Student: Which surface of the target does the binder cover? The target is a DUF3221 domain-containing protein from Longimicrobium sp., and the binder is a nanobody, numbered sequentially along its chain.

Target: MNRMWILLAAALAAGCGMPSAATLPDEAPSIEGTIQQSSAILAGRRILVEATTPVAGREPAAYITVLPGADVLAGSGETVVRASADELVAGARVRVWFTGPVAESLPVQATAGPVLILR

Starting nanobody: QVQLVESGGGLVQAGGSLRLSCAASGLISRIIIEGWFRQAPGKEREFVAAISRNGVTSYADSVKGRFTISRDNSKNTQYLQMNSLKPEDTAVYYCAADLLLSGSTTDPRKYWGQGTQVTVSS

Backbone model:
Amino acid sequence: MNRMWILLAAALAAGCGMPSAATLPDEAPSIEGTIQQSSAILAGRRILVEATTPVAGREPAAYITVLPGADVLAGSGETVVRASADELVAGARVRVWFTGPVAESLPVQATAGPVLILR
Amino acid sequence: QVQLVESGGGLVQAGGSLRLSCAASGLISRIIIEGWFRQAPGKEREFVAAISRNGVTSYADSVKGRFTISRDNSKNTQYLQMNSLKPEDTAVYYCAADLLLSGSTTDPRKYWGQGTQVTVSS
């Protein structure tokens, strides 16, 4: 075995290919499900997401405001790219992390932090 | 069904500050998002700042760190604090709101104020 290749691999990993700006939180999403309704609002979009698998203690559905500048990403979880909020349409599968306070209603009303569109 | 009245515009030197106000009346309980847009001569209206019903804020990149949107729910008034003003901030500033009208859950109706002029001189 040639120990020189181990050192070269380490050096390359340290200096090049800085990660893109597209990252997701480490914690579990606040809701994962399918967009049932979506419309453009004054600034951003409003979506209704219904959870794919309701779990006790988690929200079964949410009305979510997606403001301009929210991180809208797309991918399969490991590899993500930036996407347009225009892709947040009925039928899309999404993971949403809420930010700020959540209004207690049925469904709850929340504001999106990052949004991942599952492709 | 909602009236929006802007105030606080005017002439200010570069580096100065202004605070815009937008007072809302009417069906204010139906408002889901409020914000500010601006339009410079010869340009399209552009997003400046927004605040959701839940108090989460968003800003255009060109104003981040200089502008702050806030709301006083007791007065039904939102504010845009504009600091470190630049000549390129010169525009008519419009406050705006989206309301969910009866029978709609996701199709909001947009309401606009009449606009207030902000002029930043060098």

Tutor: It covers the target's loop residues Ile41, Leu42, Ala43, Leu67 and Pro68, along with strand residues including Gln37, Ser39, Arg46, Tyr63 and Thr111. All structures and outcomes here are computed predictions, untested by experiment.

Student: What about changing the binder's aspartate 98 to asparagine and proline 108 to serine, in CDR3?

Tutor: Both touch target Ile41, and Asp98 also contacts Leu42 and hydrogen-bonds to its backbone. The pair is predicted to destabilize the complex. No reliable pose emerges, and either substitution could be responsible.

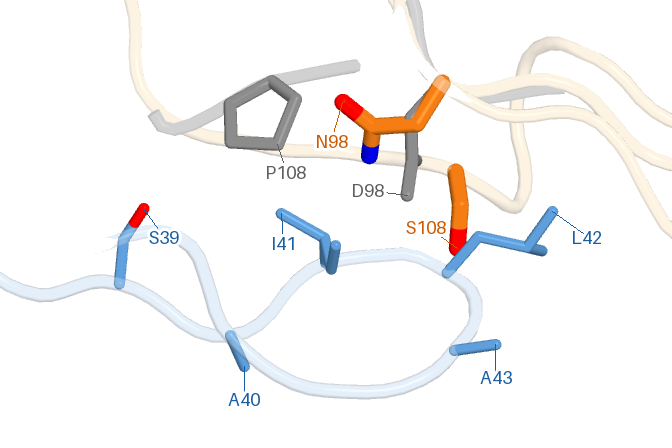
Asp98 to asparagine and Pro108 to serine, overlaid on the earlier pose near target Ile41 and Leu42, with old side chains gray, new ones orange and target residues blue. Dashes in these pictures mark polar contacts in a single prediction; the text follows the consensus of the predictions, so the two can differ.

Student: And asparagine 54 to arginine, in CDR2?

Tutor: Asn54 grazes target Pro101, Gln109, Ala110 and Thr111. This design is a poorer predicted binder. Its placement is uncertain; perhaps a long, charged side chain fits badly there.

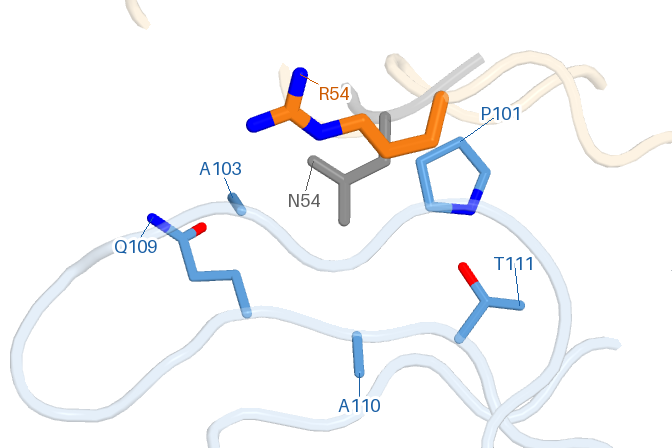
Asn54 to arginine, near target Pro101, Gln109 and Thr111.

Student: Lysine 110 to leucine, in CDR3?

Tutor: Lys110 only brushes target Ala40, Ile41 and Leu42. Leucine is predicted to destabilize the complex. It gives no dependable pose, and such faint contacts don't explain why.

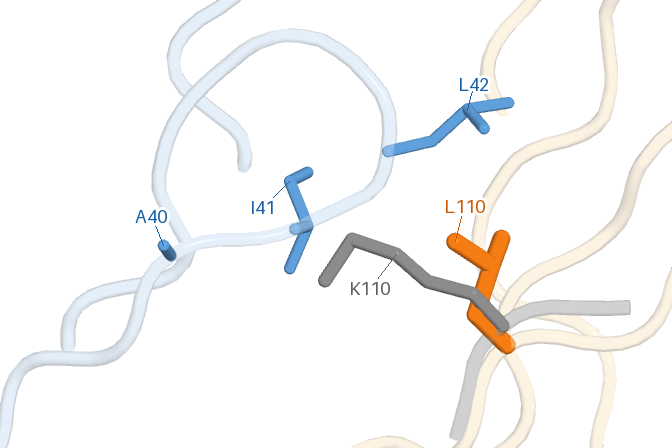
Lys110 to leucine, beside target Ala40, Ile41 and Leu42.

Student: What of serine 58 to threonine with threonine 105 to glycine?

Tutor: Ser58, in CDR2, rests on target Leu67 and Pro68, hydrogen-bonding to the latter's backbone. Thr105, in CDR3, hydrogen-bonds to target Gln37 and Arg46 and touches Tyr63. The result is a better predicted binder and becomes the current lead.

Thr58 keeps both contacts without the hydrogen bond, Gly105 sits lightly, and binder Phe47 leaves Pro68. However, binder Thr106 gains hydrogen bonds to Gln37 and Ser39 and contact with Arg46. Glycine may let its neighbor settle closer, though the substitutions' effects can't be separated.

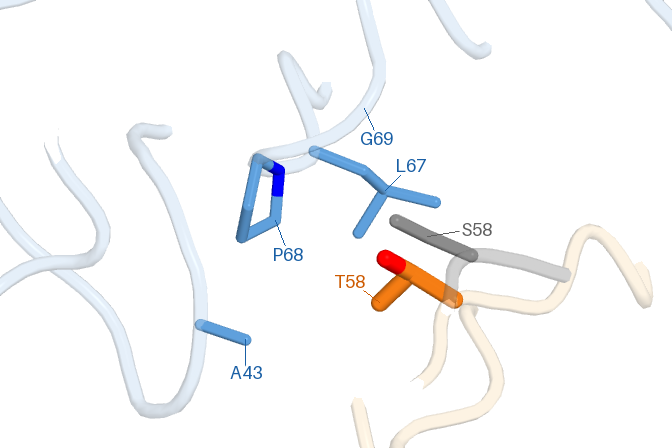
Ser58 to threonine, beside target Leu67 and Pro68.

Student: How does asparagine 54 to arginine fare on this lead?

Tutor: Asn54 skims the same target patch, plus Ala103. Arginine makes a much poorer predicted binder. The pose is again unresolved, suggesting that this edge of the site tolerates arginine badly in either background.

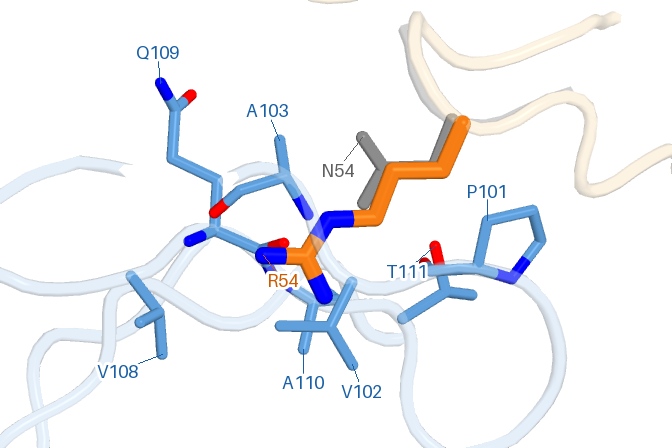
Asn54 to arginine, overlaid on the earlier pose near target Pro101, Ala103 and Gln109.

Student: Aspartate 98 to phenylalanine?

Tutor: That removes the side chain that touches target Ile41 and Leu42 and bonds to Leu42's backbone. Predicted stability is about unchanged, and the current lead stays. The nanobody docks differently, with Phe98 against target Leu48, Tyr63, Leu106 and Pro107. Those hydrophobic contacts may compensate for the lost anchor.

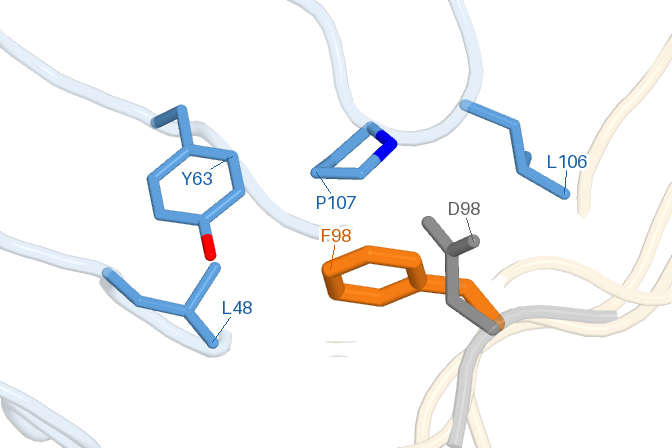
Asp98 to phenylalanine, with the old binder overlaid on the new pose, by target Leu48, Tyr63, Leu106 and Pro107.

Student: Valine 56 to aspartate, with threonine 106 to valine?

Tutor: Val56, in CDR2, lies against target Leu67 and Thr111. Thr106 hydrogen-bonds to target Gln37 and Ser39 and touches Arg46, Ile47 and Tyr63. Together the substitutions are predicted to stabilize the complex greatly, giving a new current lead.

Asp56 hydrogen-bonds to Thr111, while Val106 nestles among Gln37, Ser38, Ser39, Arg46, Ile47 and Tyr63; binder Asp98 loses Ile41. Plausibly a carboxylate suits Thr111's hydroxyl, and valine fills threonine's space without burying a polar group. Neither can take sole credit.

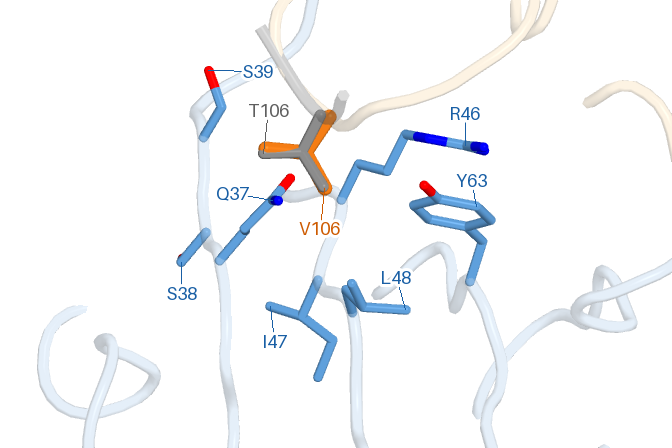
Thr106 to valine, among target Gln37, Ser39, Arg46, Ile47 and Tyr63.

Student: Alanine 96 to asparagine and serine 104 to glycine?

Tutor: These CDR3 residues lightly touch target Leu42 and Tyr63, respectively. Predicted binding is far poorer. With no trustworthy pose, I can only suggest that asparagine crowds Leu42 or glycine loosens the loop.

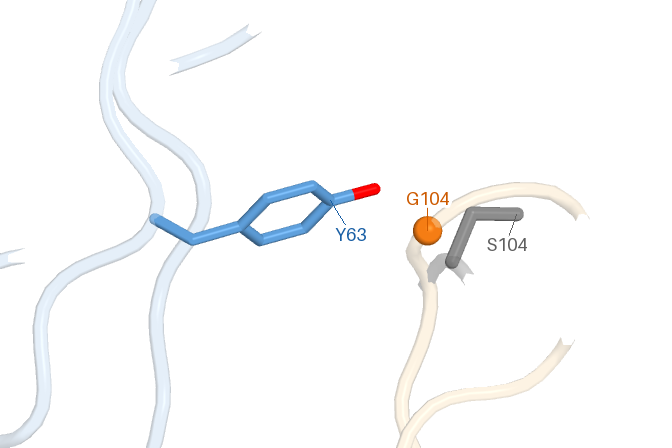
Ser104 to glycine, near target Tyr63.

Student: Isoleucine 33 to tyrosine, plus leucine 100 to tryptophan?

Tutor: Ile33, in CDR1, presses against target Ile41 and Leu42, while Leu100, in CDR3, grazes Arg46. A large destabilization of the complex is predicted. No clear docking remains, possibly because one or both rings are too bulky.

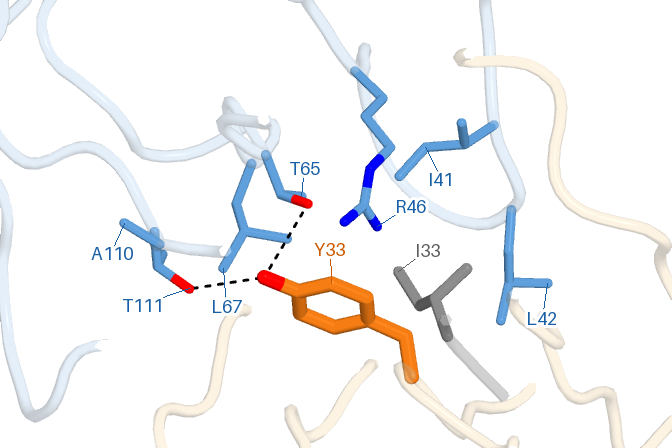
Ile33 to tyrosine, near target Ile41, Leu42 and Leu67.

Student: What if isoleucine 33 goes to phenylalanine, and alanine 50 to phenylalanine too?

Tutor: Ile33 has those same partners, and Ala50, in CDR2, just reaches target Ala43. This is a far poorer predicted binder. Its pose is undetermined. Crowding is again plausible, although neither design isolates position 33.

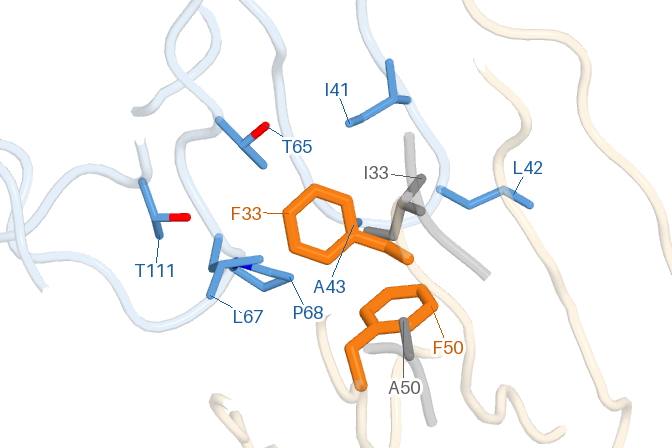
Ile33 and Ala50 to phenylalanine, around target Ile41, Leu42 and Ala43.

Student: Isoleucine 32 to proline with threonine 58 to asparagine?

Tutor: Ile32, in CDR1, leans on target Arg46, and Thr58 on Pro68. The combination is predicted to destabilize the complex severely. No convincing arrangement appears; proline might distort CDR1, or asparagine might suit Pro68's nonpolar ring poorly.

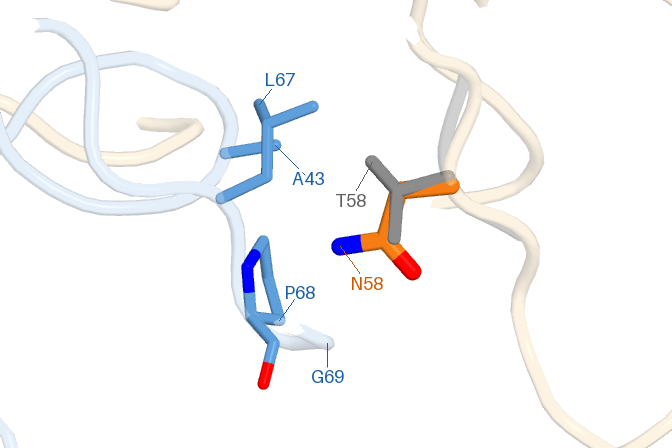
Thr58 to asparagine, overlaid on the earlier pose by target Leu67 and Pro68.

Student: Aspartate 107 to glutamate, in CDR3?

Tutor: Asp107 hydrogen-bonds to target Ser39. Glutamate yields a poorer predicted binder. It merely brushes Ser39, and binder Gly105 loses a backbone hydrogen bond to target Tyr63, although binder Ser52 gains contact with Leu67. The charge is unchanged, so the extra length probably misplaces the carboxylate.

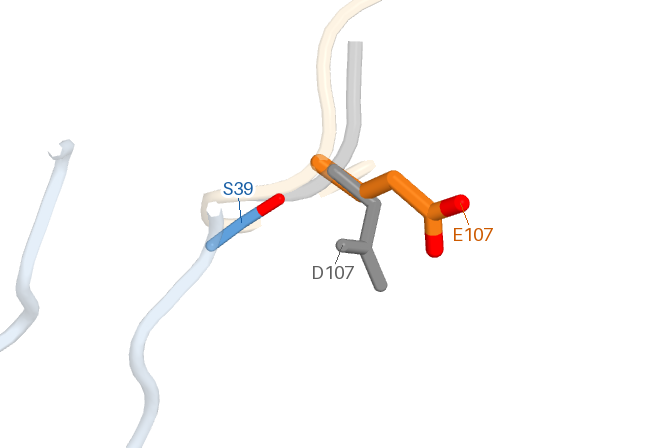
Asp107 to glutamate, beside target Ser39.

Student: Arginine 53 to tyrosine and threonine 57 to serine, in CDR2?

Tutor: Arg53 makes glancing contact with target Gln109, and Thr57 with Leu67. The complex is predicted to be strongly destabilized. Tyr53 meets target Pro101 and Ala103, Ser57 has no lasting partner, and the pose shifts. Binder Asp98, Gly105 and Val106 lose contacts with Leu42, Tyr63 and Gln37, respectively, so a peripheral gain seems to come at the center's expense.

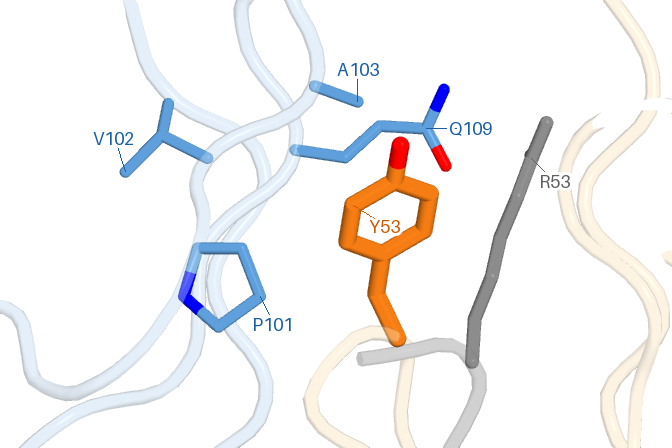
Arg53 to tyrosine, near target Pro101, Ala103 and Gln109.

Student: Aspartate 98 to threonine?

Tutor: Asp98 touches target Leu42 and hydrogen-bonds to its backbone. Threonine alone makes a much poorer predicted binder. No firm pose is found; a short, neutral side chain probably can't reproduce that bond.

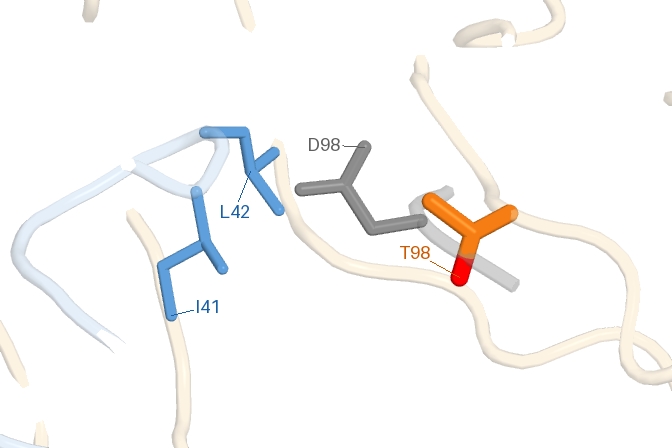
Asp98 to threonine, overlaid on the earlier pose beside target Ile41 and Leu42.

Student: Glutamate 34 to leucine, with aspartate 56 to asparagine?

Tutor: Glu34, in CDR1, skims target Leu42, and Asp56 hydrogen-bonds to Thr111. These substitutions are predicted to destabilize the complex sharply. The docking becomes uncertain. An amide may bond less well to Thr111, but losing either negative charge could matter.

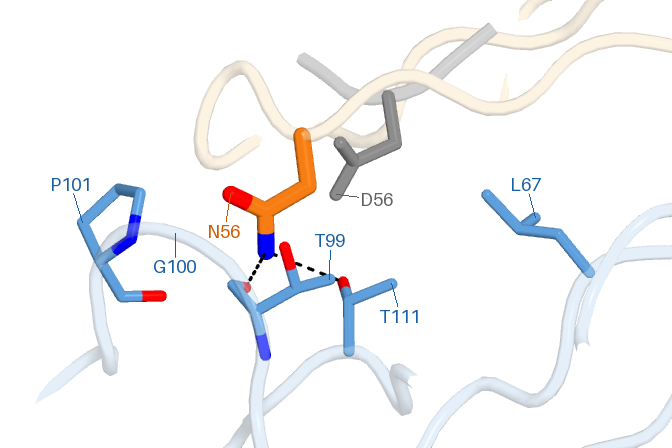
Asp56 to asparagine, near target Leu67, Thr99 and Thr111.

Student: Serine 52 to threonine, in CDR2?

Tutor: In the current lead, Ser52 hardly reaches target Thr111. Threonine is predicted to stabilize the complex, so this design takes over as the current lead. Thr52 rests against target Leu67, and its added methyl group likely fills a small hydrophobic gap.

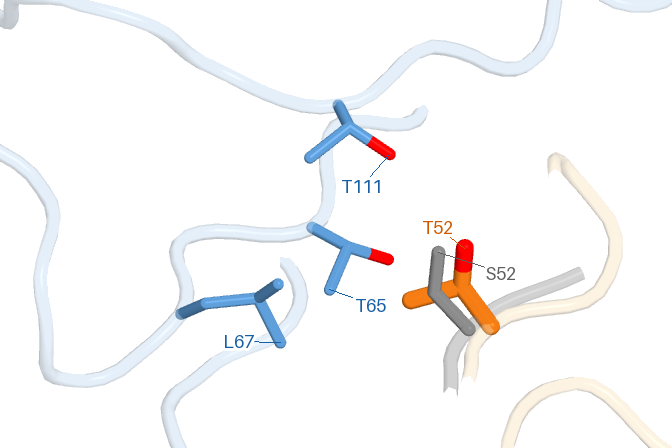
Ser52 to threonine, near target Thr65, Leu67 and Thr111.

Student: Isoleucine 33 to leucine?

Tutor: Ile33 sits against target Ile41 and Leu42. Its isomer gives a poorer predicted binder. Yet Leu33 keeps both partners and adds Ala43, binder Ala96 and Lys110 gain contact with Leu42, and Asp107 lies closer against Ser39. The contacts don't explain the loss; isoleucine's branching may simply fit better.

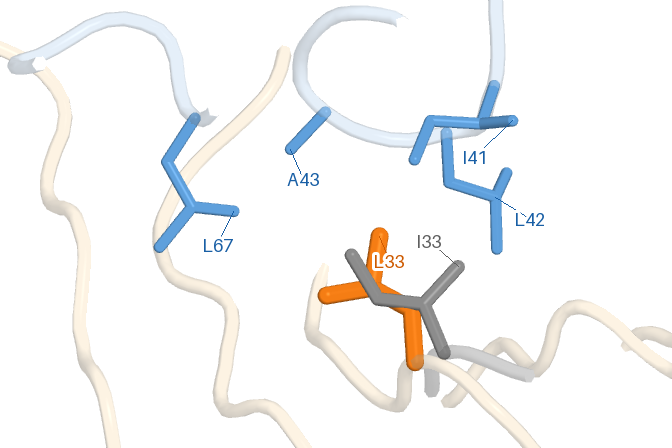
Ile33 to leucine, beside target Ile41, Leu42 and Ala43.

Student: Aspartate 98 to valine and proline 108 to glutamine?

Tutor: Asp98 bonds to target Leu42's backbone, and Pro108 lies on Ile41. The design is a far poorer predicted binder. It has no credible pose. Valine's side chain can't hydrogen-bond and glutamine lacks proline's rigidity, so either may contribute.

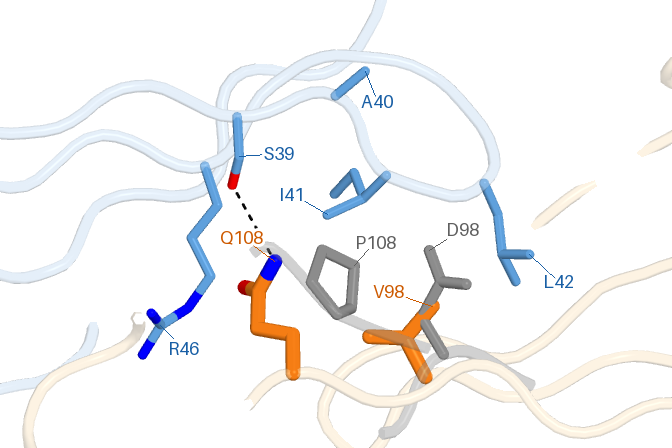
Pro108 to glutamine and Asp98 to valine, near target Ile41 and Leu42.

Student: Which design is best overall?

Tutor: The one carrying Thr52, Asp56, Thr58, Gly105 and Val106. It is a far better predicted binder than the start, with a confidently modelled interface.

Final nanobody: QVQLVESGGGLVQAGGSLRLSCAASGLISRIIIEGWFRQAPGKEREFVAAITRNGDTTYADSVKGRFTISRDNSKNTQYLQMNSLKPEDTAVYYCAADLLLSGSGVDPRKYWGQGTQVTVSS

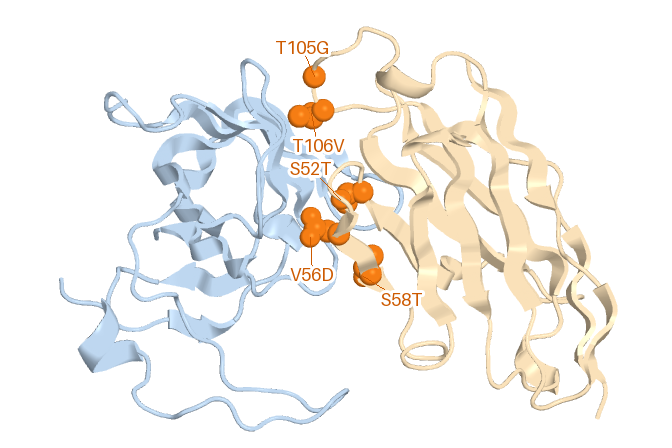
The final complex, with the target pale blue, the binder pale orange and side chains that differ from the start as orange spheres.

Student: So what does this target want from a binder?

Tutor: The predictions favor hydrophobic cover for target Ile41, Leu42 and Ala43, from binder Ile33, Phe37, Phe47 and Pro108. They favor short carboxylates at binder positions 98, 107 and 56, bonding to Leu42's backbone, Ser39 and Thr111, respectively. Threonines at 52 and 58 suit the target's Leu67 and Pro68 patch, while Gly105 and a compact, nonpolar Val106 fit the strands around Arg46 and Tyr63. Support for 56, 58, 105 and 106 comes only from paired substitutions.

They disfavor replacing Asp98, lengthening Asp107, and placing arginine at 54 or leucine at 33 or 110. Aromatic rings at 33, 50, 53 and 100 also appear in poorer predicted binders, though never alone.